# Fitting a nanobody to an IraD/Gp25-like protein

How can a binder cover greasy side chains while satisfying the charges around them? This site on an IraD/Gp25-like domain-containing protein poses that problem, with nonpolar helical residues lying among acidic and basic ones.

Target: MVTIKDPIIEIEAGTALDSTAKEVYRNLQVLYNTVAGEQALDRDFGIDASILDHPQENAKVLLVAEYVRKTERYEPRASVARVEWTAGQSQDGTMTPKVVIELV

Starting nanobody: QVQLVETGGGLVQPGGSLRLSCTASGFTLSNYIMYWVRQAPGKGLEWLSGIRGRSGRTSYARSVKGRFTISRDNAKNTLYLQMNSLQPDDTAVYFCVKGPEDDDDDIDEYYWGQGTQVTVSS

Here is the predicted structure of the unmutated complex.
């Protein structure tokens, strides 16, 4: 079984790290680490965990699409520039997404 | 029953253009987020573009922004990917993917087409 970890958020190089950037970063941390359906007042908020039921290669692609869609909906001051994937240090097949954000 | 059938792939020269079609059946395409995804030989899957259900709002991976255009024809229940300025590294199998319903908070299953081969080669 391959495990996909919670994402690392990186603001694209050259971006000023002012109060807006820090607020966007915090909001995205909450958004990306929430399972969709857990927020009673807004069940779309968060990331669709059913994506992880797919084979890893499919799940990775669907997660990219999910990060893009949820960012556009819930934090429009940010845009997903790309998602990079890193293997974990163990042999368990762990993958960590790095979501690279640009401020718009 | 949900079905997605991709067509329009083929051999094209570098710098050329190609339009892919994805005909949907078993659901109303304009209610759902739709994606284009590709897989190059020996590589993993790569998300390319999405179009939001009712709004029609589009998004693109940086690698294809400005060259590829996602669109749809709701009367034909068909999704399109217009690919311009094609280069050899665009060679891949291209898949149409049905995502969740755009204006419904429910979590839906994802469905994939069979794919259509695009080869960019002189």
């Amino acid at each position: 079984m391959v495990t996909i970890k919670d994402p690392i958020i990186e603001i694209e190089a050259g971006t000023a790290l002012d109060s807006t950037a820090k607020e966007v970063y915090r909001n995205l941390q909450v958004l990306y680490n929430t399972v969709a359906g857990e927020q009673a007042l807004d069940r779309d908020f968060g990331i669709d965990a059913s994506i992880l039921d797919h084979p890893q290669e499919n799940a990775k692609v669907l997660l990219v699409a999910e990060y893009v869609r949820k960012t556009e909906r819930y934090e429009p001051r940010a845009s997903v520039a790309r998602v990079e994937w890193t293997a974990g240090q163990s042999q368990d097949g762990t993958m960590t997404p790095k979501v690279v954000i640009e401020l718009v | 029953q949900v079905q997605l059938v991709e067509t329009g792939g083929g051999l094209v020269q570098p710098g050329g253009s190609l339009r892919l079609s994805c005909t949907a059946s078993g659901f109303t395409l304009s209610n759902y987020i739709m994606y284009w995804v590709r897989q190059a030989p020996g590589k993993g899957l790569e998300w390319l573009s999405g179009i939001r259900g009712r709004s029609g709002r589009t998004s693109y991976a940086r690698s294809v922004k400005g060259r590829f255009t996602i669109s749809r024809d709701n009367a034909k229940n068909t999704l399109y990917l217009q690919m311009n300025s094609l280069q050899p590294d665009d060679t891949a199998v291209y898949f149409c993917v049905k995502g969740p319903e755009d204006d419904d908070d429910d979590i839906d299953e994802y469905y994939w087409g069979q794919g259509t081969q695009v080869t960019v080669s002189s």

All structures and outcomes here are computed, not measured. Numbering runs sequentially along each chain, without an antibody scheme. Each mutant is compared with the baseline, the best design so far.

## R52H/S59R/Y110W

In the binder, CDR2's R52 grazes target R69, E72 and R73, S59 grazes target V68 and E72, and CDR3's Y110 rests on target I51 and L62. Would you expect these substitutions to loosen the hold?

Result: Yes, the predicted hold loosens. No reliable pose emerges, and no single substitution can be blamed.

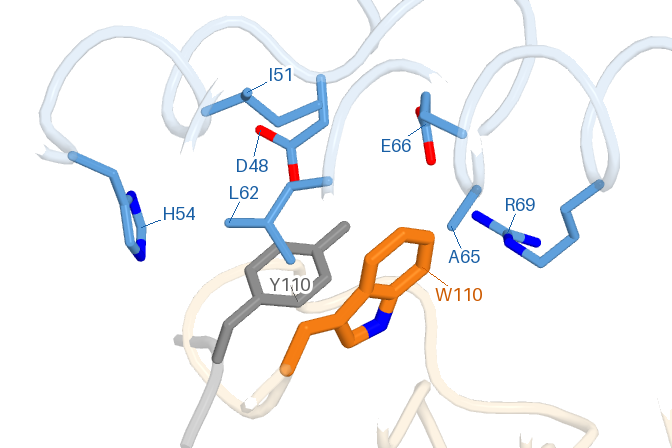
Y110W (old side chain gray, new orange) near target I51, H54 and L62 (blue). Only one of the repeated predictions is pictured each time, with dashes for its possible hydrogen bonds; only those that persist from model to model count as bonds in the text.

## G99F/D108P/Y110V

In CDR3, G99 has no stable partner, D108 brushes target D48 and S50, and Y110 covers target I51 and L62. With these substitutions, is binding tightened or loosened?

Result: Loosened, by the prediction. The mutant cannot be placed with confidence, so the cause stays open.

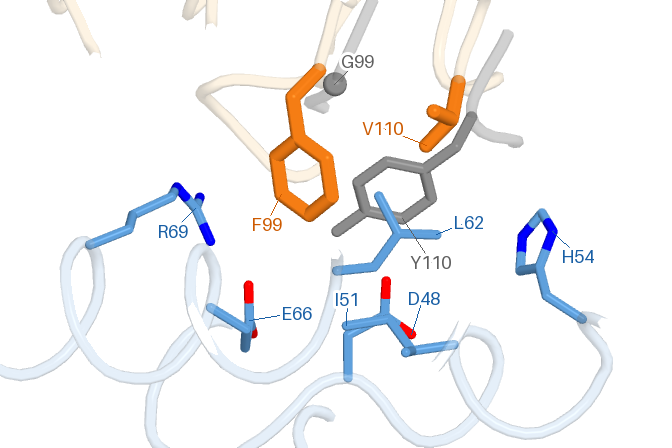
Y110V and G99F near target D48, I51 and L62.

## P100R/D105E/D108P

CDR3's P100 skims target R69, D105 leans on target R43, and D108 brushes target D48 and S50. Any binding benefit from replacing them?

Result: No predicted benefit, no harm. R100 and E105 form salt bridges with target D48 and R43 respectively, P108 meets target S50, and Y110 gains a hydrogen bond to target D48. Exposed charge pairs may only just repay the cost of shedding water.

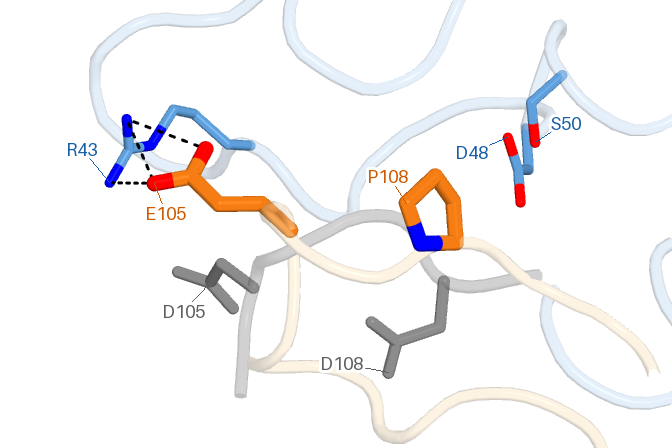
D105E and D108P near target R43, D48 and S50, with the old binder laid onto the new pose.

## Y110T

Binder Y110 lies against target I51 and L62. Would you expect threonine to loosen the hold?

Result: Yes, it loosens in the model, leaving no dependable pose. A small polar side chain probably covers this nonpolar patch poorly, at least with the rest of the binder unchanged.

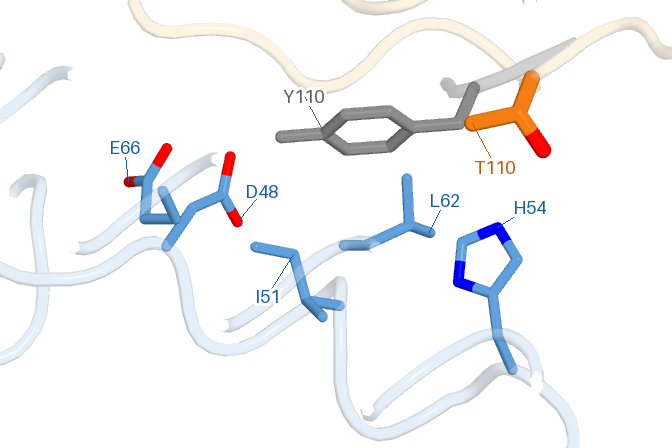
Y110T near target I51, H54 and L62.

## Y35Q/V97M/P100Q

CDR1's Y35 sits on target A65. In CDR3, V97 has no lasting contact and P100 skims target R69. With these substitutions, is binding tightened or loosened?

Result: Loosened, as modelled, with no trustworthy pose. Losing the aromatic ring against the helix may matter, but that change is not isolated.

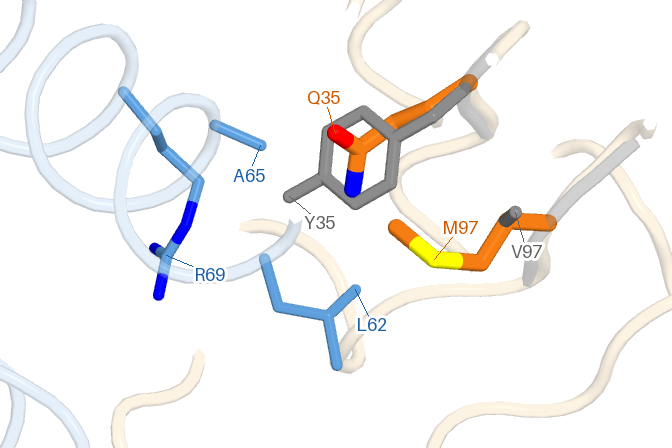
Y35Q and V97M near target L62, A65 and R69, with the mutant laid onto the earlier pose.

## D105Y/I107V/Y110N

In CDR3, D105 meets target R43, I107 grazes target S50, and Y110 covers target I51 and L62. Any binding benefit from this set?

Result: None. It is a predicted liability, with no reliable pose. Polar N110 may share threonine's shortcoming, though the other substitutions could contribute.

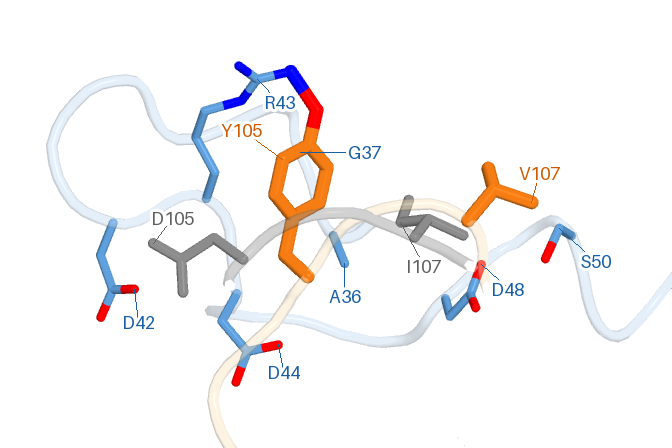
D105Y and I107V near target R43, D48 and S50.

## R52E/D108N/Y110V

Binder R52 lightly touches target R69, E72 and R73, D108 brushes target D48 and S50, and Y110 covers target I51 and L62. Would you expect these substitutions to loosen the hold?

Result: No, the predicted hold tightens, and this becomes the baseline. In a shifted pose, E52 forms a salt bridge with target R69, V110 rests on target H54 and L62, and N108 skims target S50, D53 and H54. Binder Y35 gains target L62, while D105 leaves target R43. Reversing the charge beside an arginine plausibly helps, and the shift may accommodate valine, but no substitution earns the credit alone.

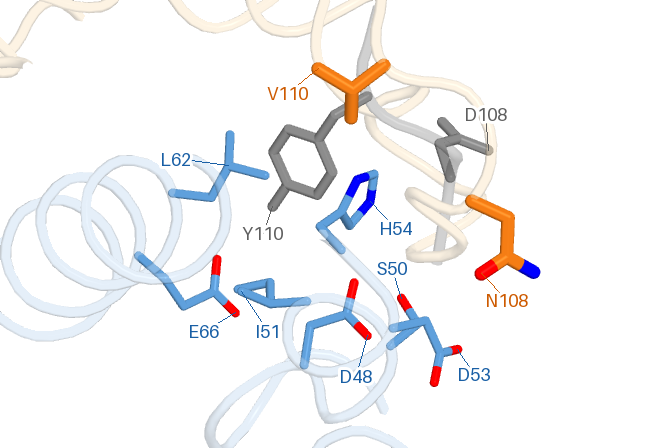
Y110V and D108N near target S50, H54 and L62.

## R57T/I107L/N108T

CDR2's R57 and CDR3's I107 lack stable partners in this baseline, while N108 skims target S50, D53 and H54. With all three replaced, is binding tightened or loosened?

Result: Loosened, the prediction says. T57 finds no partner, L107 grazes target S50, and T108 only grazes target H54. These faint contacts do not explain the loss.

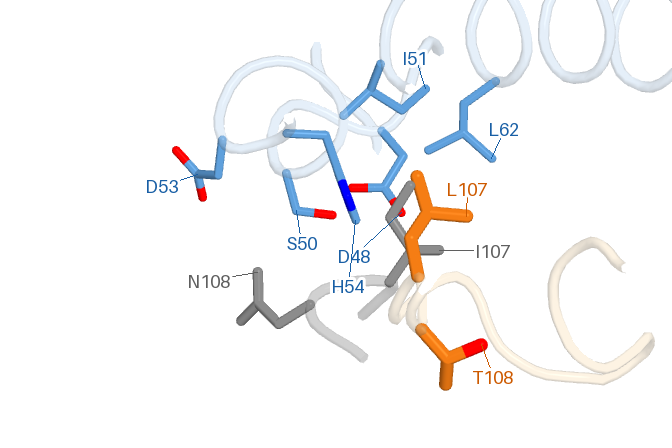
I107L and N108T near target S50, D53 and H54.

## D105N

Binder D105 now has no regular contact with the target. Any binding benefit from removing its charge?

Result: No benefit and no harm are predicted. N105 reaches target A36, while binder R57 comes near the like charge of target R69. The effects may be small or may cancel.

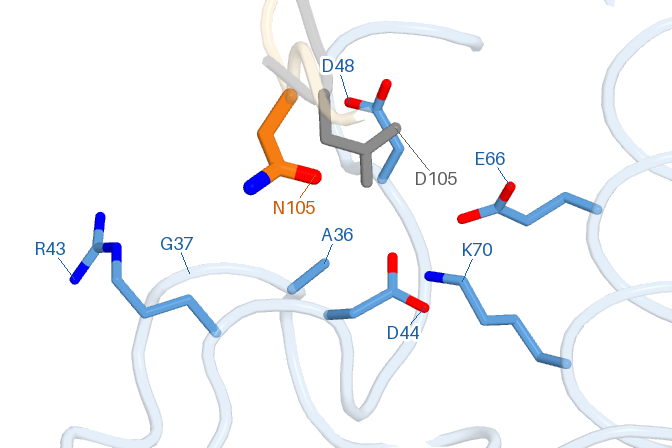
D105N near target A36, G37 and R43.

## I33V

CDR1's I33 just reaches target R69. Would you expect the shorter valine to loosen the hold?

Result: Yes, the computed hold loosens. Yet V33 makes fuller contact with target R69, so the contacts offer no explanation.

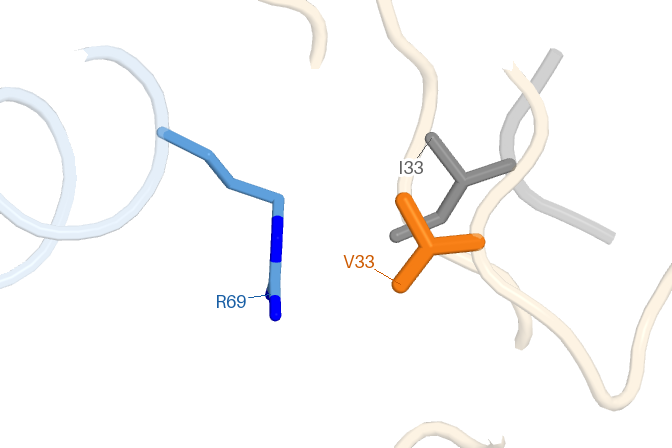
I33V beside target R69.

## Y35R/D105L/I107F

Binder Y35 lies on target L62 and A65, while D105 and I107 have no settled partners. With these substitutions, is binding tightened or loosened?

Result: Greatly loosened, by the prediction, with no credible pose. Placing arginine's charge against nonpolar residues is a likely cost, though the two new greasy loop residues cannot be excused.

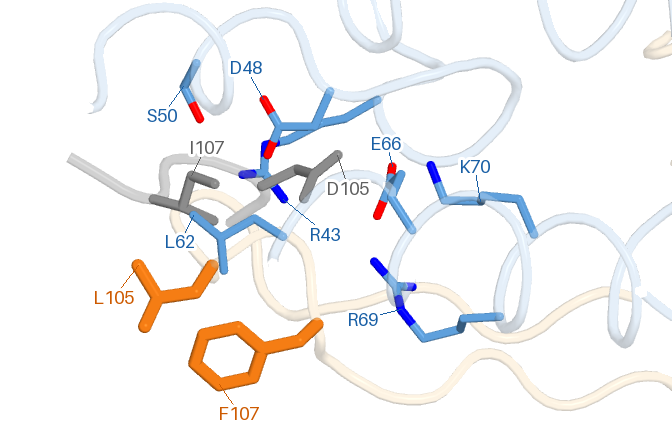
D105L and I107F near target R43, D48 and S50.

## R57Y

Binder R57 makes no consistent contact here. Any binding benefit from tyrosine?

Result: None. It is a modelled liability, although Y57 lies against target R69 and hydrogen-bonds to target E72. The added contacts leave the loss unexplained.

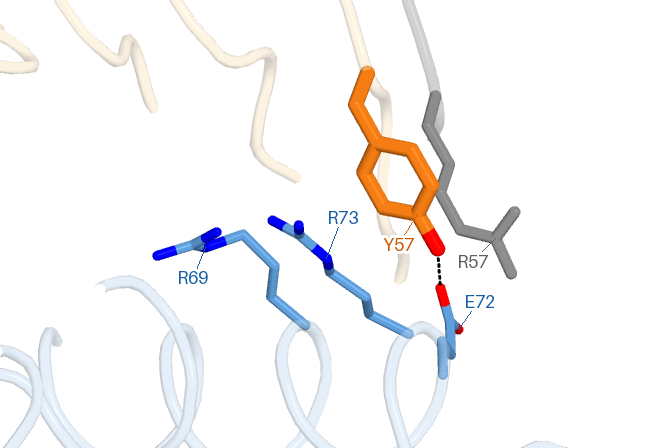
R57Y near target R69, E72 and R73.

## D105M

Binder D105 remains without a stable partner. Would you expect methionine to loosen the hold?

Result: No, the predicted hold is about the same. M105 settles against target A36, G37 and R43, suggesting that covering this spot adds little.

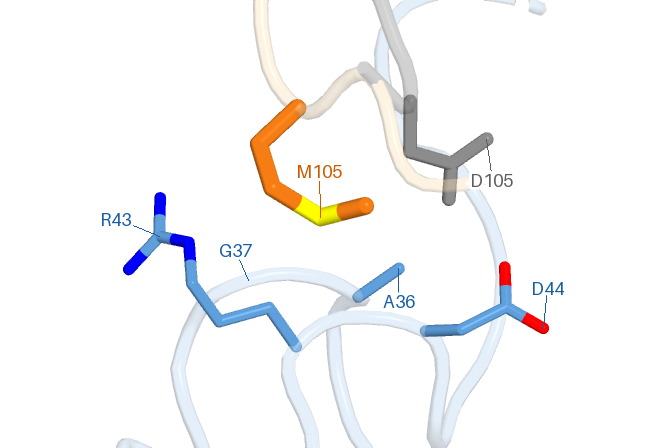
D105M near target A36, G37 and R43, with the old binder laid onto the new pose.

## P100R

CDR3's P100 has no lasting contact in this baseline. With arginine there, is binding tightened or loosened?

Result: Tightened, as computed, and P100R joins the baseline. R100 lies against target S50 and hydrogen-bonds to it, probably because arginine has the reach and donor groups that proline lacks. The earlier mutant containing P100R shows no gain, so context seems to matter.

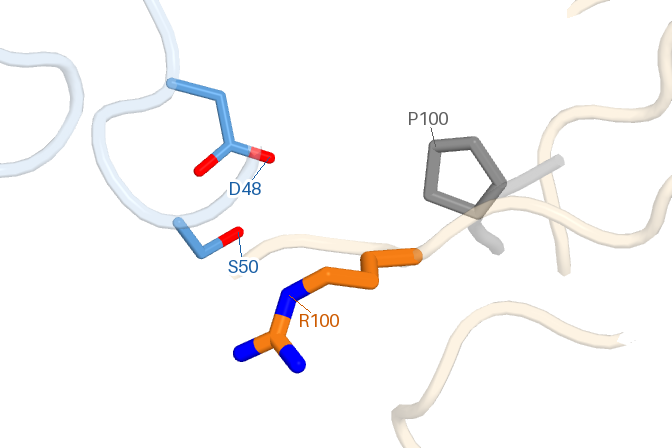
P100R near target D48 and S50.

## R57K

Binder R57 now lies against target R73, despite their like charges. Any binding benefit from lysine?

Result: None. It is a large predicted liability. The pose shifts and K57 has no stable contact. Arginine's flat guanidinium group may stack on another arginine as lysine cannot, though that would not explain the R57Y loss, in a baseline lacking this contact.

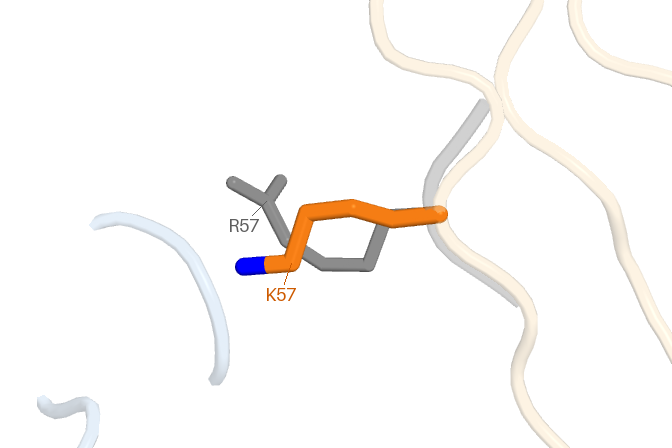
R57K, with the old binder laid onto the new pose and no target residue close enough to draw.

## R57E

Binder R57 sits against positively charged target R73. Would you expect negatively charged glutamate to loosen the hold?

Result: Yes, it loosens sharply in the model, and no reliable pose remains. Simple charge matching suggests the opposite. Since tyrosine and lysine also lose, something particular to arginine seems to matter, but the contacts do not establish what.

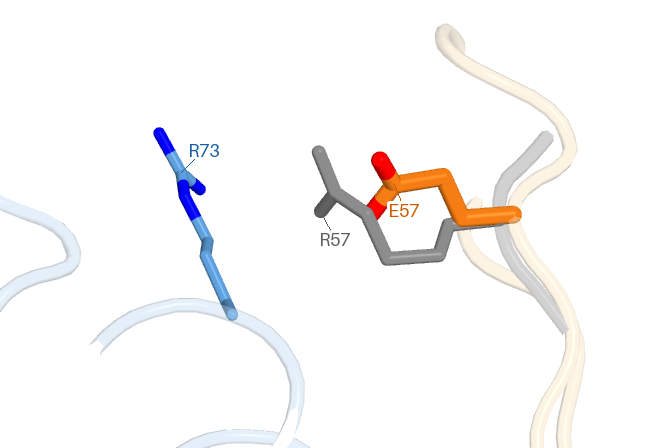
R57E near target R73, with the mutant laid onto the earlier pose.

## G99Y

CDR3's G99 has no side chain and no regular target contact. With tyrosine there, is binding tightened or loosened?

Result: Greatly tightened, by the prediction, and G99Y joins the baseline. Y99 covers target I51 and L62 and hydrogen-bonds to target D48. Binder R100 trades its hydrogen bond to target S50 for a salt bridge with that same D48. Binder Y35 gains contact with target R69, while E52 keeps only its salt bridge there. Tyrosine likely suits a greasy patch bordered by an acid, offering a ring to one and a hydroxyl to the other.

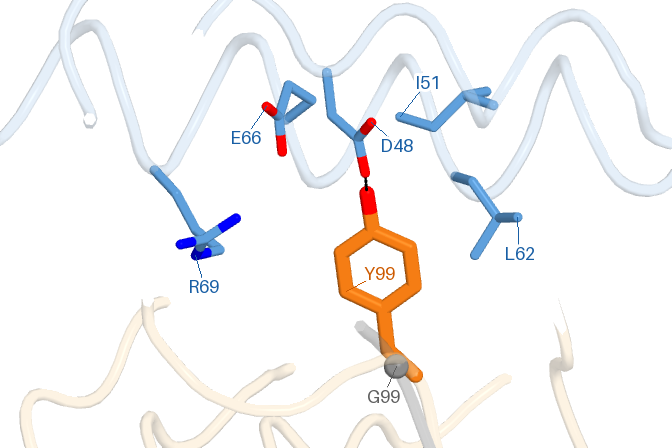
G99Y near target D48, I51 and L62.

## E52D/Y99G/V110S

Binder E52 pairs with target R69, Y99 engages target D48, I51 and L62, and V110 rests on target H54. Any binding benefit from smaller residues?

Result: None. The predicted loss is large. D52 keeps the salt bridge, S110 hydrogen-bonds to target H54, and binder K65 pairs with target E72. However, G99 has no stable partner, Y35 loses target R69, and framework W47 loses target V64. Given the effect of G99Y alone, removing that tyrosine is probably the main cost.

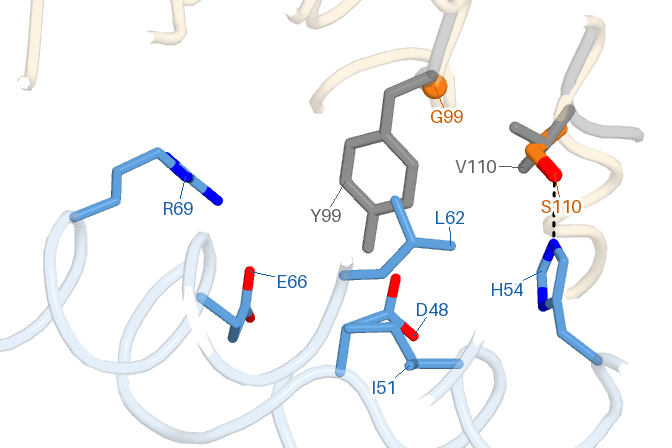
Y99G and V110S near target D48, I51, H54 and L62.

## N108Q

Binder N108 now hydrogen-bonds to target S50 and has a backbone hydrogen bond with target H54. Would you expect the longer glutamine to loosen the hold?

Result: No, the modelled hold is essentially unchanged, and the baseline stays. Q108 keeps no stable contact, suggesting that those bonds are worth little more than bonds to water.

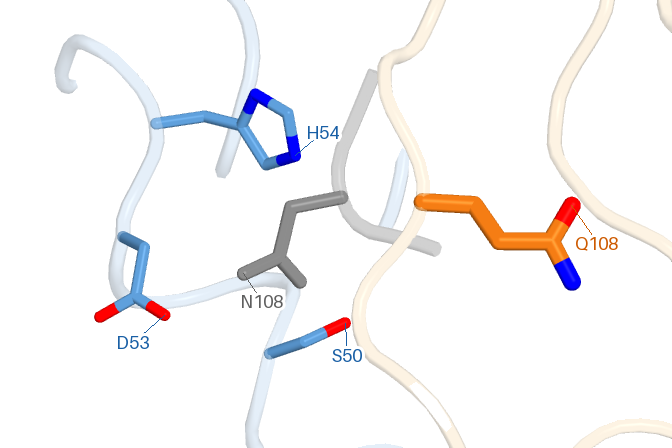
N108Q near target S50, D53 and H54.

## What this target wants

The best design carries R52E/G99Y/P100R/D108N/Y110V. It has a confidently modelled interface and is predicted to bind far better than the start.

Final nanobody: QVQLVETGGGLVQPGGSLRLSCTASGFTLSNYIMYWVRQAPGKGLEWLSGIEGRSGRTSYARSVKGRFTISRDNAKNTLYLQMNSLQPDDTAVYFCVKYREDDDDDINEVYWGQGTQVTVSS

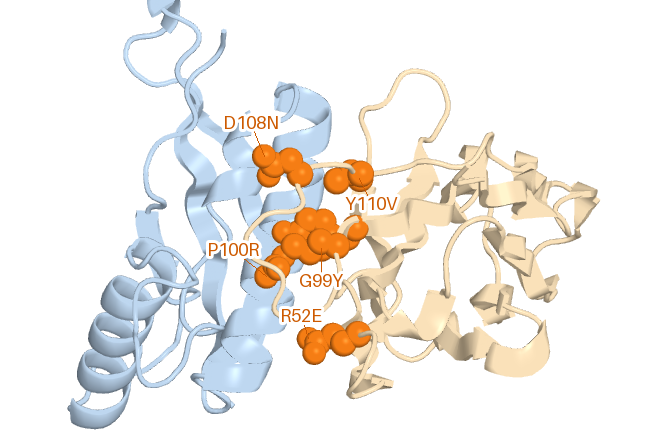
The final complex, with the target pale blue, the binder pale orange and the substituted side chains as orange spheres.

The predictions favor nonpolar and aromatic cover for the target's helical face. Binder Y35 and framework V37, L45 and W47 together cover target V61, L62, V64, A65 and V68, though those framework positions go untested. The clearest single gain is tyrosine at binder position 99, spanning target I51, L62 and D48.

Around that core, they favor complementary charges: binder E52 with target R69, R100 with target D48, and the untested framework R62 with target E102. They also favor keeping arginine at binder position 57, despite the like charge nearby. Binder positions 105 and 108 tolerate the single substitutions tried.

The predictions argue against removing binder Y99, shortening I33 or replacing R57. Mutants with polar replacements at 35 or small polar residues at 110 also fare worse, though mostly alongside other substitutions. An added contact alone does not guarantee a predicted gain.